# Refining a minibinder against a Fur family regulator

A histidine on a β-strand marks the centre of this binding site, offering its backbone for strand pairing and its ring to nearby side chains. It belongs to the target, a Fur family transcriptional regulator from Bacillota, whose partner here is an 83-residue minibinder. Nothing was measured: all structures and outcomes are computed predictions.

Target sequence: MEKIIKVLRENGYKITPQRRAVILALLKCDKFLTVQQILDFVKQSNPDVSLDTVYRNLDIFVQLGLVHEIHTNNREGNVFELMISGHHHHLVCLKCGEMECMENCPVNDRYFEEAEKKGFAVKRHIFEVYGYCKNCKEFKE

Starting binder: GRRKYVEFEFVTLNGRRITARVTAEEVESGRRRYNVTVRSEDGRVLATKSEEAEGFARVYYALDDRKYAIVLSVAEVERRLRQ

Folding the sequences together gives this model.
């Protein structure tokens, strides 16, 4: 939460209650979320929030690189994932496409230190494991 | 009739229209190589990727200083190629 708020303030954005709730929706959910799913979550604490408000906040977050916009060909609508959390590493099912968050980060700080020693300014990383979920594990080539 | 390619259309959050054109070719022993070309509405190529994929093909592209991912189910690609 604090890192996201810092980035927003550094880029001139105020931290409104509705904006905070959108951030919280993305932080608390371990799955990719549609705009409607984010709206439903935000309405629990901000019943007057509009779809347009959620849309505008997501636009800001994507532009700032805080949120990743994802297109899929096997379900309706784009989905969104918080990139700056640093705790989302995914198991991806090769058959059904379900993505699950890993609880523990497998990438230790040593790898980031190596990048810094080479003069690389680390912005973010992605760690994904591909396989078959429990519902699809009988699927083989 | 099997099709030579399929196209998927996507609209970004900020209203940009893009397409992903996918072709598939057989390599060895029933393995498939998928070639993805991502284009903006004006026809400009934003990204290409070619890979032997078993469940999903993932392509990243950039537009308007924003980064996007496209995650394509191979099963859905093959289903549409057979239509």
């Amino acid at each position: 939460m604090e890192k996201i708020i810092k980035v927003l303030r550094e880029n001139g954005y105020k931290i409104t209650p509705q904006r905070r709730a959108v951030i919280l929706a993305l932080l608390k959910c371990d799955k990719f979320l549609t705009v409607q799913q984010i709206l439903d979550f935000v309405k629990q604490s901000n019943p007057d929030v509009s779809l347009d408000t959620v849309y505008r906040n997501l636009d800001i977050f994507v532009q700032l690189g805080l949120v990743h916009e994802i297109h899929t060909n096997n379900r309706e609508g784009n989905v969104f994932e918080l990139m700056i959390s640093g705790h989302h590493h995914h198991l991806v099912c090769l058959k059904c496409g379900e993505m699950e968050c890993m609880e523990n980060c497998p990438v230790n700080d040593r790898y980031f230190e190596e990048a810094e020693k080479k003069g690389f300014a680390v912005k973010r990383h992605i760690f994904e494991v591909y396989g078959y979920c429990k519902n699809c594990k009988e699927f083989k080539e | 009739g099997r099709r030579k390619y399929v196209e998927f259309e996507f609209v970004t959050l900020n209203g940009r229209r893009i397409t992903a054109r996918v072709t598939a070719e057989e390599v060895e022993s029933g393995r498939r190589r998928y070639n993805v070309t991502v284009r903006s509405e004006d026809g400009r190529v934003l990204a290409t990727k070619s890979e032997e994929a078993e469940g999903f093909a993932r392509v990243y592209y950039a537009l308007d200083d924003r980064k996007y991912a496209i995650v394509l189910s191979v099963a859905e690609v093959e289903r549409r190629l057979r239509q």

The binder's sixth strand pairs with target Glu69 and with that histidine, His71. Each variant is made from the template, the best design so far, and compared with it.

## 1. R66K+I70Y

Adding R66K+I70Y to the binder should make binding weaker. In the sixth strand, binder Arg66 forms a salt bridge with target Asp59 and lies against Val62 and Gln63, while binder Ile70 meets target His71. The variant cannot be placed reliably. Lysine's shorter reach or tyrosine's bulk could be responsible.

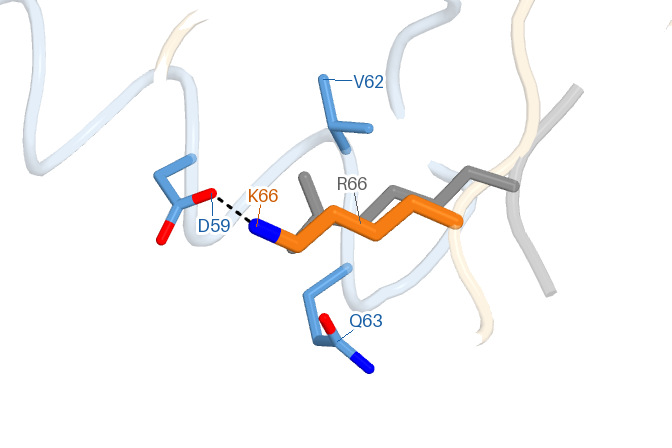
R66K, with the old side chain in gray, the new one in orange and target Asp59, Val62 and Gln63 in blue. These views use one predicted model apiece and draw its polar contacts as dashes; some don't hold up in repeat predictions, and the text doesn't count them.

## 2. Y68W+L72M

If Y68W+L72M is made, the binder is expected to bind worse. Binder Tyr68 and Leu72, also in the pairing strand, rest against target Glu69 and Asn73, respectively. A larger ring or a more flexible chain may fit less well, but the new complex is too uncertain to tell.

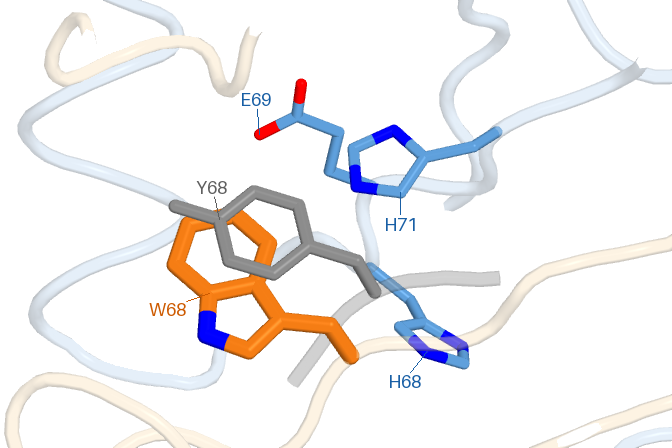
Y68W beside target His68, Glu69 and His71.

## 3. F10K+F56L

Relative to the template, F10K+F56L greatly weakens the predicted association. Binder Phe10, in the first strand, covers target His71 and Thr72, and binder Phe56, in the fifth, contacts target Cys93, Leu94 and Gly97. Both rings go at once and no dependable arrangement emerges, so this variant cannot separate their contributions.

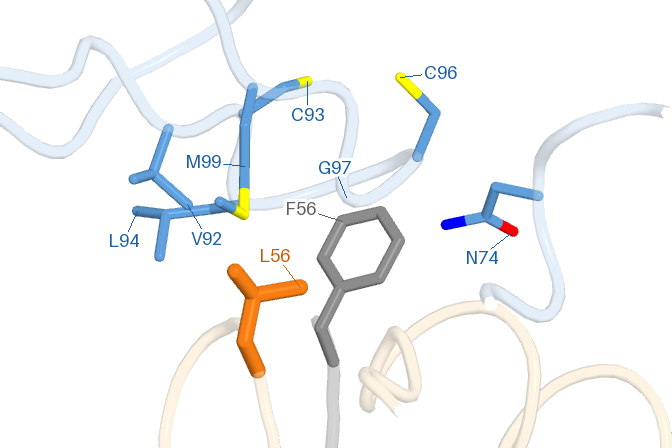
F56L with nearby target residues, including Cys93, Leu94 and Gly97.

## 4. V11L+E76I

V11L+E76I is a large predicted loss for binding. Binder Val11 makes a backbone hydrogen bond to target Asn78, and Glu76 in the binder's helix touches target Asn73. The new contacts are unresolved. Leucine favors strands less than valine does, and isoleucine may suit a polar neighbour poorly; either could matter.

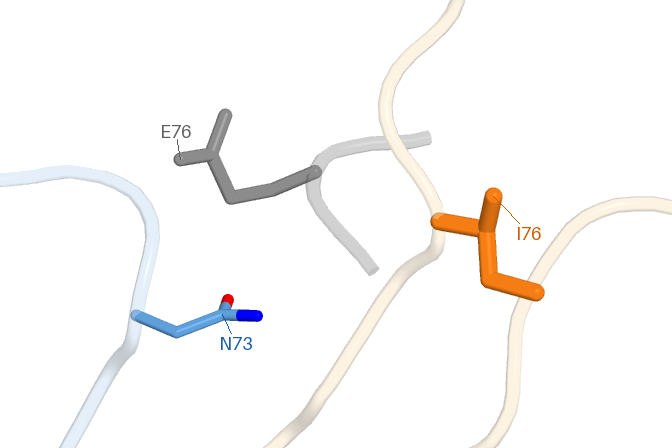
E76I near target Asn73, with the variant superimposed on the template's pose.

## 5. F10K

By the model's reckoning, the F10K variant is a far weaker binder than the template. This replacement alone is enough to leave the binder without a credible placement. A flexible, charged lysine is probably a poor substitute for a flat ring over target His71 and Thr72.

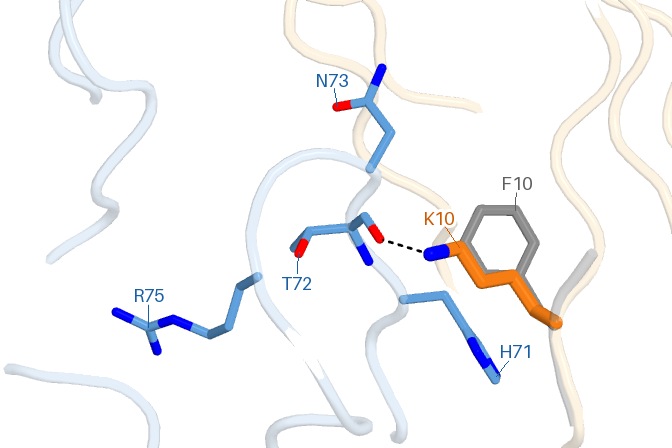
F10K beside target His71, Thr72, Asn73 and Arg75.

## 6. F56D

The binder with F56D roughly matches the template in predicted binding. Binder Asp56 gives up the ring's contacts with target Cys93, Leu94 and Gly97 and finds no consistent partner. That patch therefore appears dispensable. The starting design remains the template.

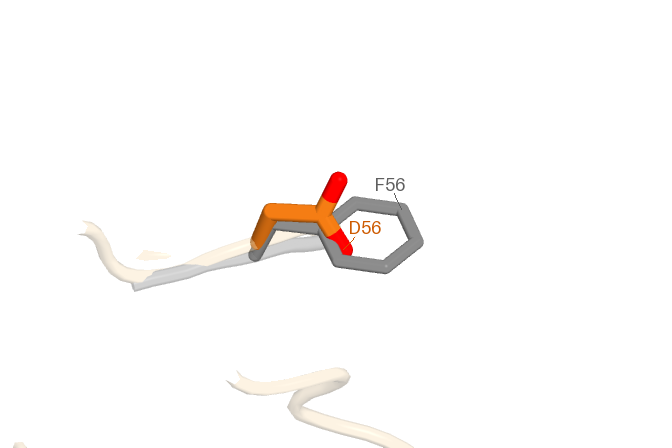
F56D, with the old binder superimposed on the new pose and no target residue near enough to draw.

## 7. L13K+V71E

Adding L13K+V71E should make binding much weaker. Leu13, in a binder loop, nestles among target Tyr55, Leu58, Asp59 and Phe80. Binder Val71 pairs with the backbone of target His71 and touches Met99. The variant has no trustworthy pose, plausibly because charges are costly to bury in largely nonpolar surroundings.

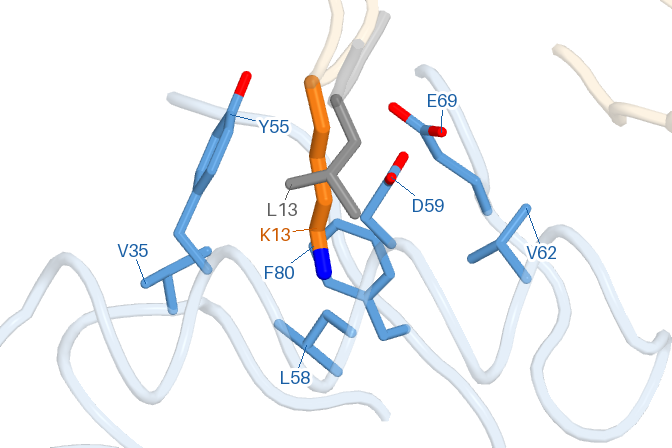
L13K overlaid on the template's pose, among target residues including Tyr55, Leu58 and Phe80.

## 8. G55A

If G55A is made, the binder is predicted to bind better. Gly55, in a binder loop, only grazes target Leu94, whereas alanine settles against it. The added methyl group may help through this hydrophobic contact or by stiffening the loop, although binder Val71 loses touch with target Met99. This variant becomes the template.

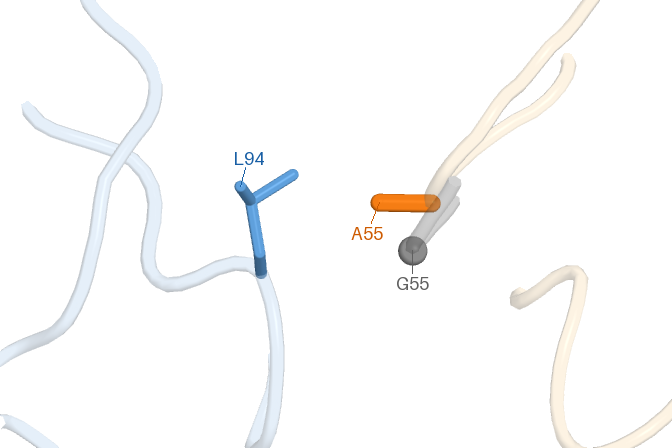
G55A beside target Leu94.

## 9. L13Q+Y68S

Relative to the template, L13Q+Y68S sharply weakens the modelled association. Binder Gln13 stays in the pocket and hydrogen-bonds to the backbone of target Tyr55, but no longer lies against Asp59. Binder Ser68 scarcely reaches target Glu69, where the tyrosine rested. Among other shifts, binder Ala69 loses its contacts with target His68 and Ile70. The new hydrogen bond apparently cannot repay the burial of an amide, the loss of a ring, or both.

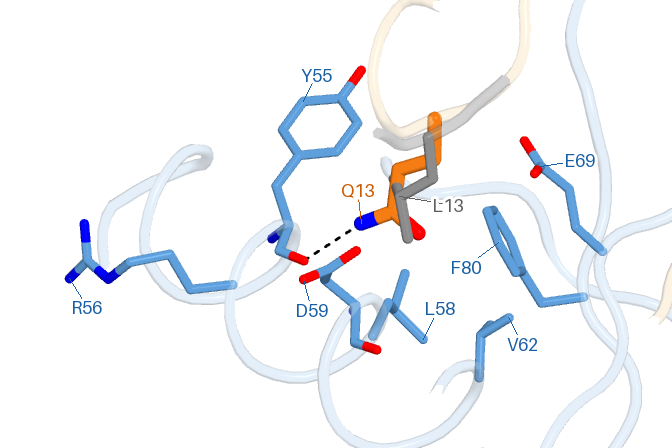
L13Q among target residues including Tyr55, Leu58, Asp59 and Phe80.

## 10. A69L

A69L is essentially binding-neutral in the prediction. Binder Leu69 preserves the backbone pairing with target Glu69 and His71 and adds packing against His68. There seems to be room for the larger side chain but little reward, and the template keeps alanine.

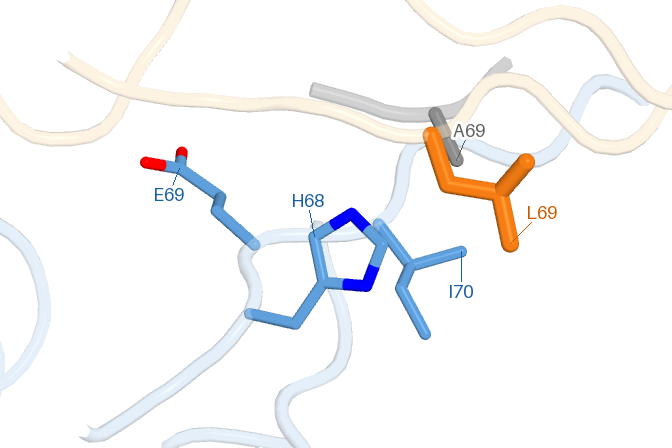
A69L beside target His68, Glu69 and Ile70.

## 11. Y68R+V77K

By the model's reckoning, Y68R+V77K gives a far weaker binder than the template. Binder Tyr68 leans on target Glu69, while Val77 in the binder's helix only brushes target Asn73. Arginine could in principle pair with the glutamate, but no reliable complex supports this. The lost ring is a possible cause, though the added lysine cannot be excluded.

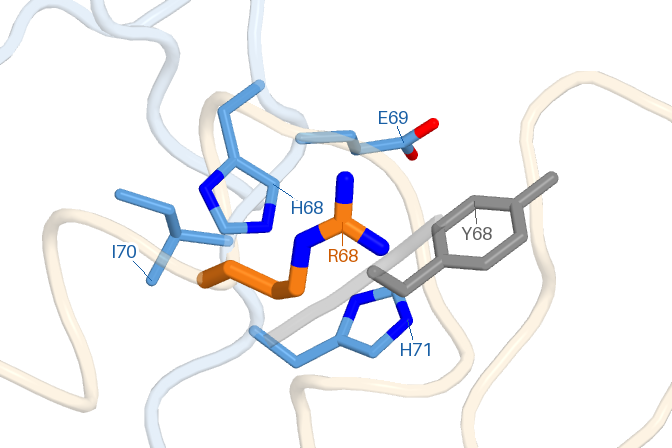
Y68R overlaid on the template's pose, near target His68, Glu69, Ile70 and His71.

## 12. F10W+L13V

The binder with F10W+L13V is predicted to outbind the template. Binder Trp10 still covers target His71 and Thr72 and adds a hydrogen bond to the Thr72 backbone; its ring, unlike phenylalanine's, carries an NH donor. Binder Val13 keeps the leucine's pocket contacts and also fits against target Val62 and Glu69.

Some contacts elsewhere lapse, including those of binder Tyr60 and Ala69 with target His68. Both replacements preserve the chemical character of their positions, and either may supply the gain. Both are carried forward.

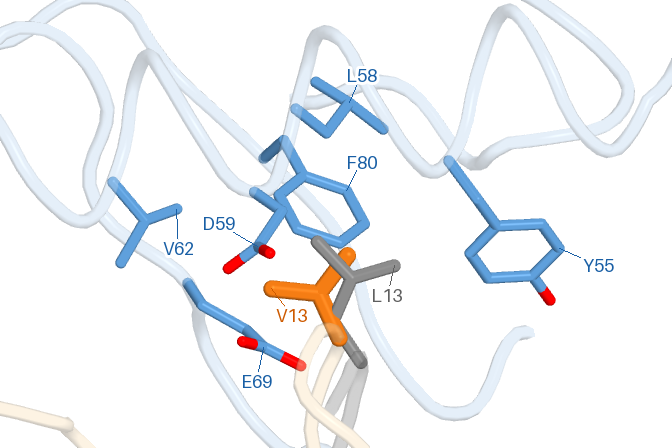
L13V among target Tyr55, Leu58, Asp59, Val62, Glu69 and Phe80.

## 13. Y68S+L72A

Adding Y68S+L72A should make binding far weaker. The replacements trim the binder side chains that meet target Glu69 and Asn73, and the binder's placement becomes uncertain. This suggests that backbone pairing needs support from the side chains along the strand.

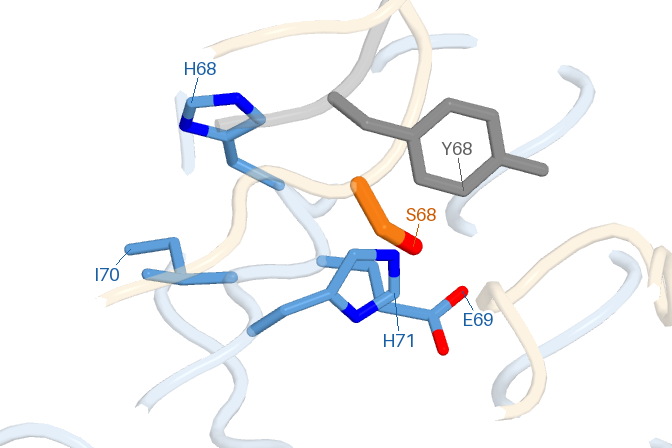
Y68S overlaid on the template's pose, beside target His68, Glu69, Ile70 and His71.

## 14. F8L+R66M

If F8L+R66M is made, the binder is expected to bind much worse. Phe8, in the binder's first strand, contacts target Asn73. Binder Arg66 bridges to target Asp59 and, in this template, hydrogen-bonds to Gln63. Methionine can replace neither interaction, but without a dependable structure the missing ring also remains a suspect.

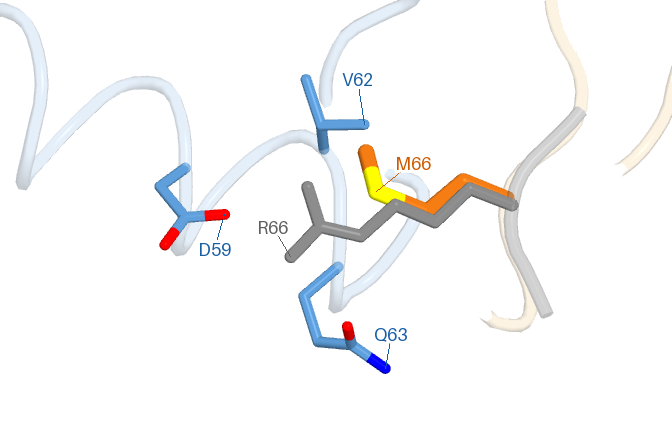
R66M overlaid on the template's pose, near target Asp59, Val62 and Gln63.

## 15. A69L

Relative to the template, which now carries Trp10 and Val13, A69L leaves the predicted association about the same. The leucine again reaches target His68. Binder Trp10 gains contact with target Asn73, and binder Arg66 bonds to the backbone of target Asp59. These additions bring no clear benefit, and the replacement is not kept.

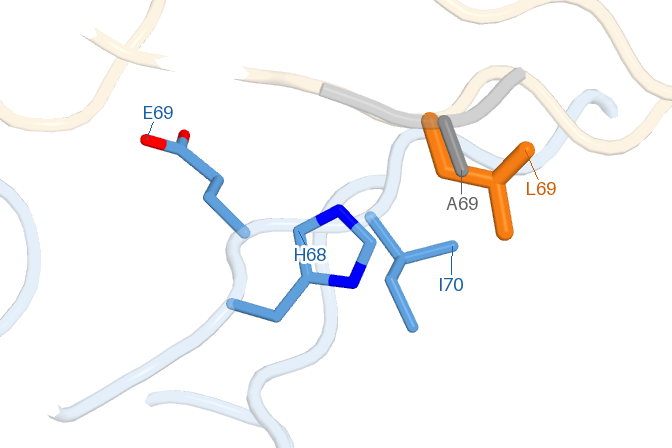
A69L with target His68, Glu69 and Ile70.

## 16. T12N+A69L

T12N+A69L is a predicted gain for binding. In the binder's first strand, Asn12 only skims target Glu69 and His71, as threonine does. Binder Leu69 adds contact with target His68 and backbone pairing with Glu69. Elsewhere, binder Asn14, Tyr60 and Tyr68 come to rest against target Asp59, His68 and Val62, respectively.

Since A69L alone is neutral on this template, the gain seems to need T12N, by itself or together with the leucine. The asparagine's own contacts do not explain it. Both replacements enter the template.

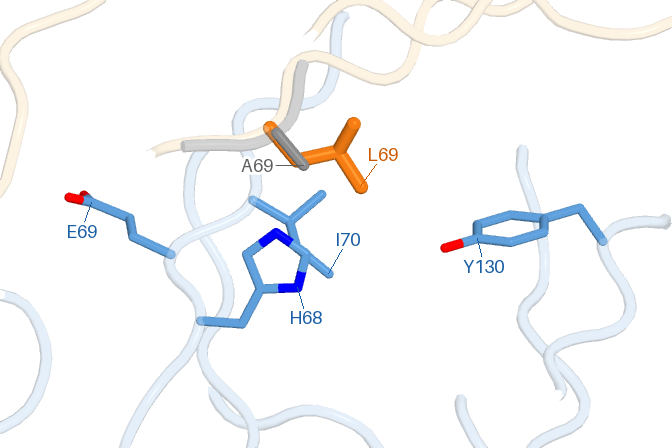
A69L beside target His68, Glu69, Ile70 and Tyr130.

## 17. V11T

By the model's reckoning, the V11T variant is about as good a binder as the template. Binder Thr11 retains the backbone hydrogen bond to target Asn78, and its valine-like branched shape probably suits the strand equally well. The template keeps valine.

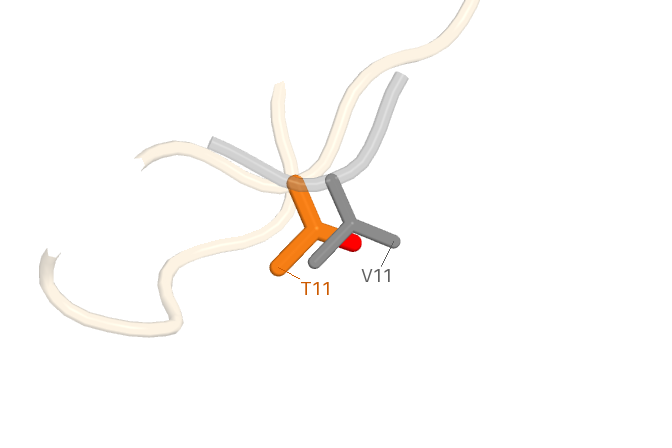
V11T, with no target residue close enough to be shown.

## 18. K67Q+E76I

The binder with K67Q+E76I falls far short of the template in predicted binding. Binder Lys67, in the sixth strand, has only a marginal contact with target Val62, while binder Glu76 adjoins target Asn73. The variant cannot be positioned with confidence. E76I is shared with variant 4, which casts suspicion on it, although neither variant isolates it.

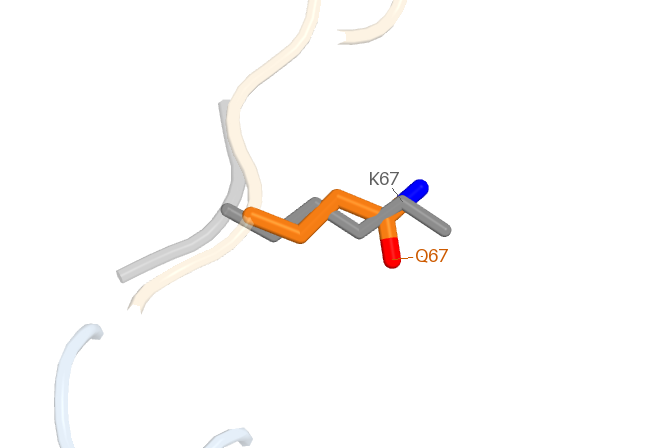
K67Q overlaid on the template's pose, with no target residue near enough to draw.

## 19. N14S+S73N

Adding N14S+S73N should make little difference to binding. In the binder's loop, Ser14 exchanges packing against target Asp59 for a hydrogen bond to it. Binder position 73 keeps its backbone hydrogen bond to target Asn73. Small polar residues appear interchangeable here, and the template is unchanged.

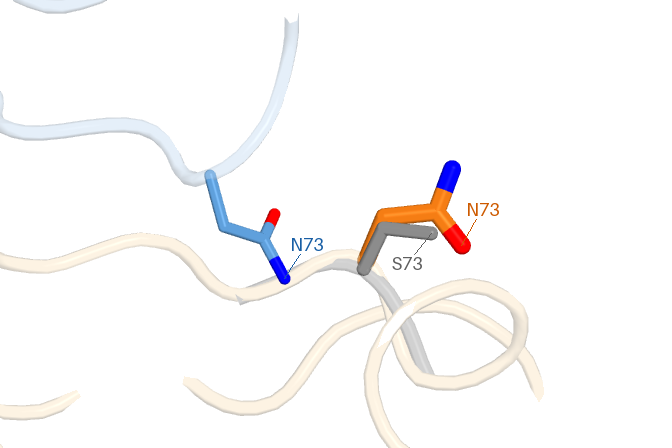
S73N near target Asn73, with the old binder superimposed on the new pose.

## The final design and what the target favors

The best design is variant 16, which carries F10W+T12N+L13V+G55A+A69L. Its interface is modelled with confidence, and it is predicted to bind far better than the starting binder.

Final binder: GRRKYVEFEWVNVNGRRITARVTAEEVESGRRRYNVTVRSEDGRVLATKSEEAEAFARVYYALDDRKYLIVLSVAEVERRLRQ

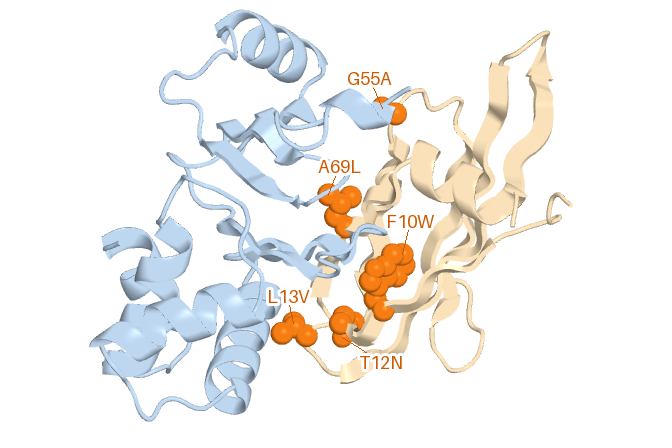
The final complex, with the target in pale blue, the binder in pale orange and the side chains that differ from the start as orange spheres.

The predictions favor a binder strand that pairs, through positions 69 and 71, with target Glu69 and His71. Around it they favor an aromatic ring at binder position 10, over target His71 and Thr72, and a branched hydrophobic residue at binder position 13, in the pocket lined by target Tyr55, Leu58 and Phe80. They also favor keeping binder Arg66 opposite target Asp59, along with binder Phe8, Tyr68, Leu72 and Glu76, though the evidence for these and for position 13 comes from paired replacements.

On the binder, alanine is preferred to glycine at 55, even though its contact with target Leu94 does not persist in the final model, and Leu69 accompanies a gain only alongside Asn12. Position 56 tolerates aspartate, and positions 11, 14 and 73 accept the small polar replacements tried. The predictions argue against lysine at 10 and, less directly, against polar or charged residues at 13 and any of the tested substitutes for Tyr68.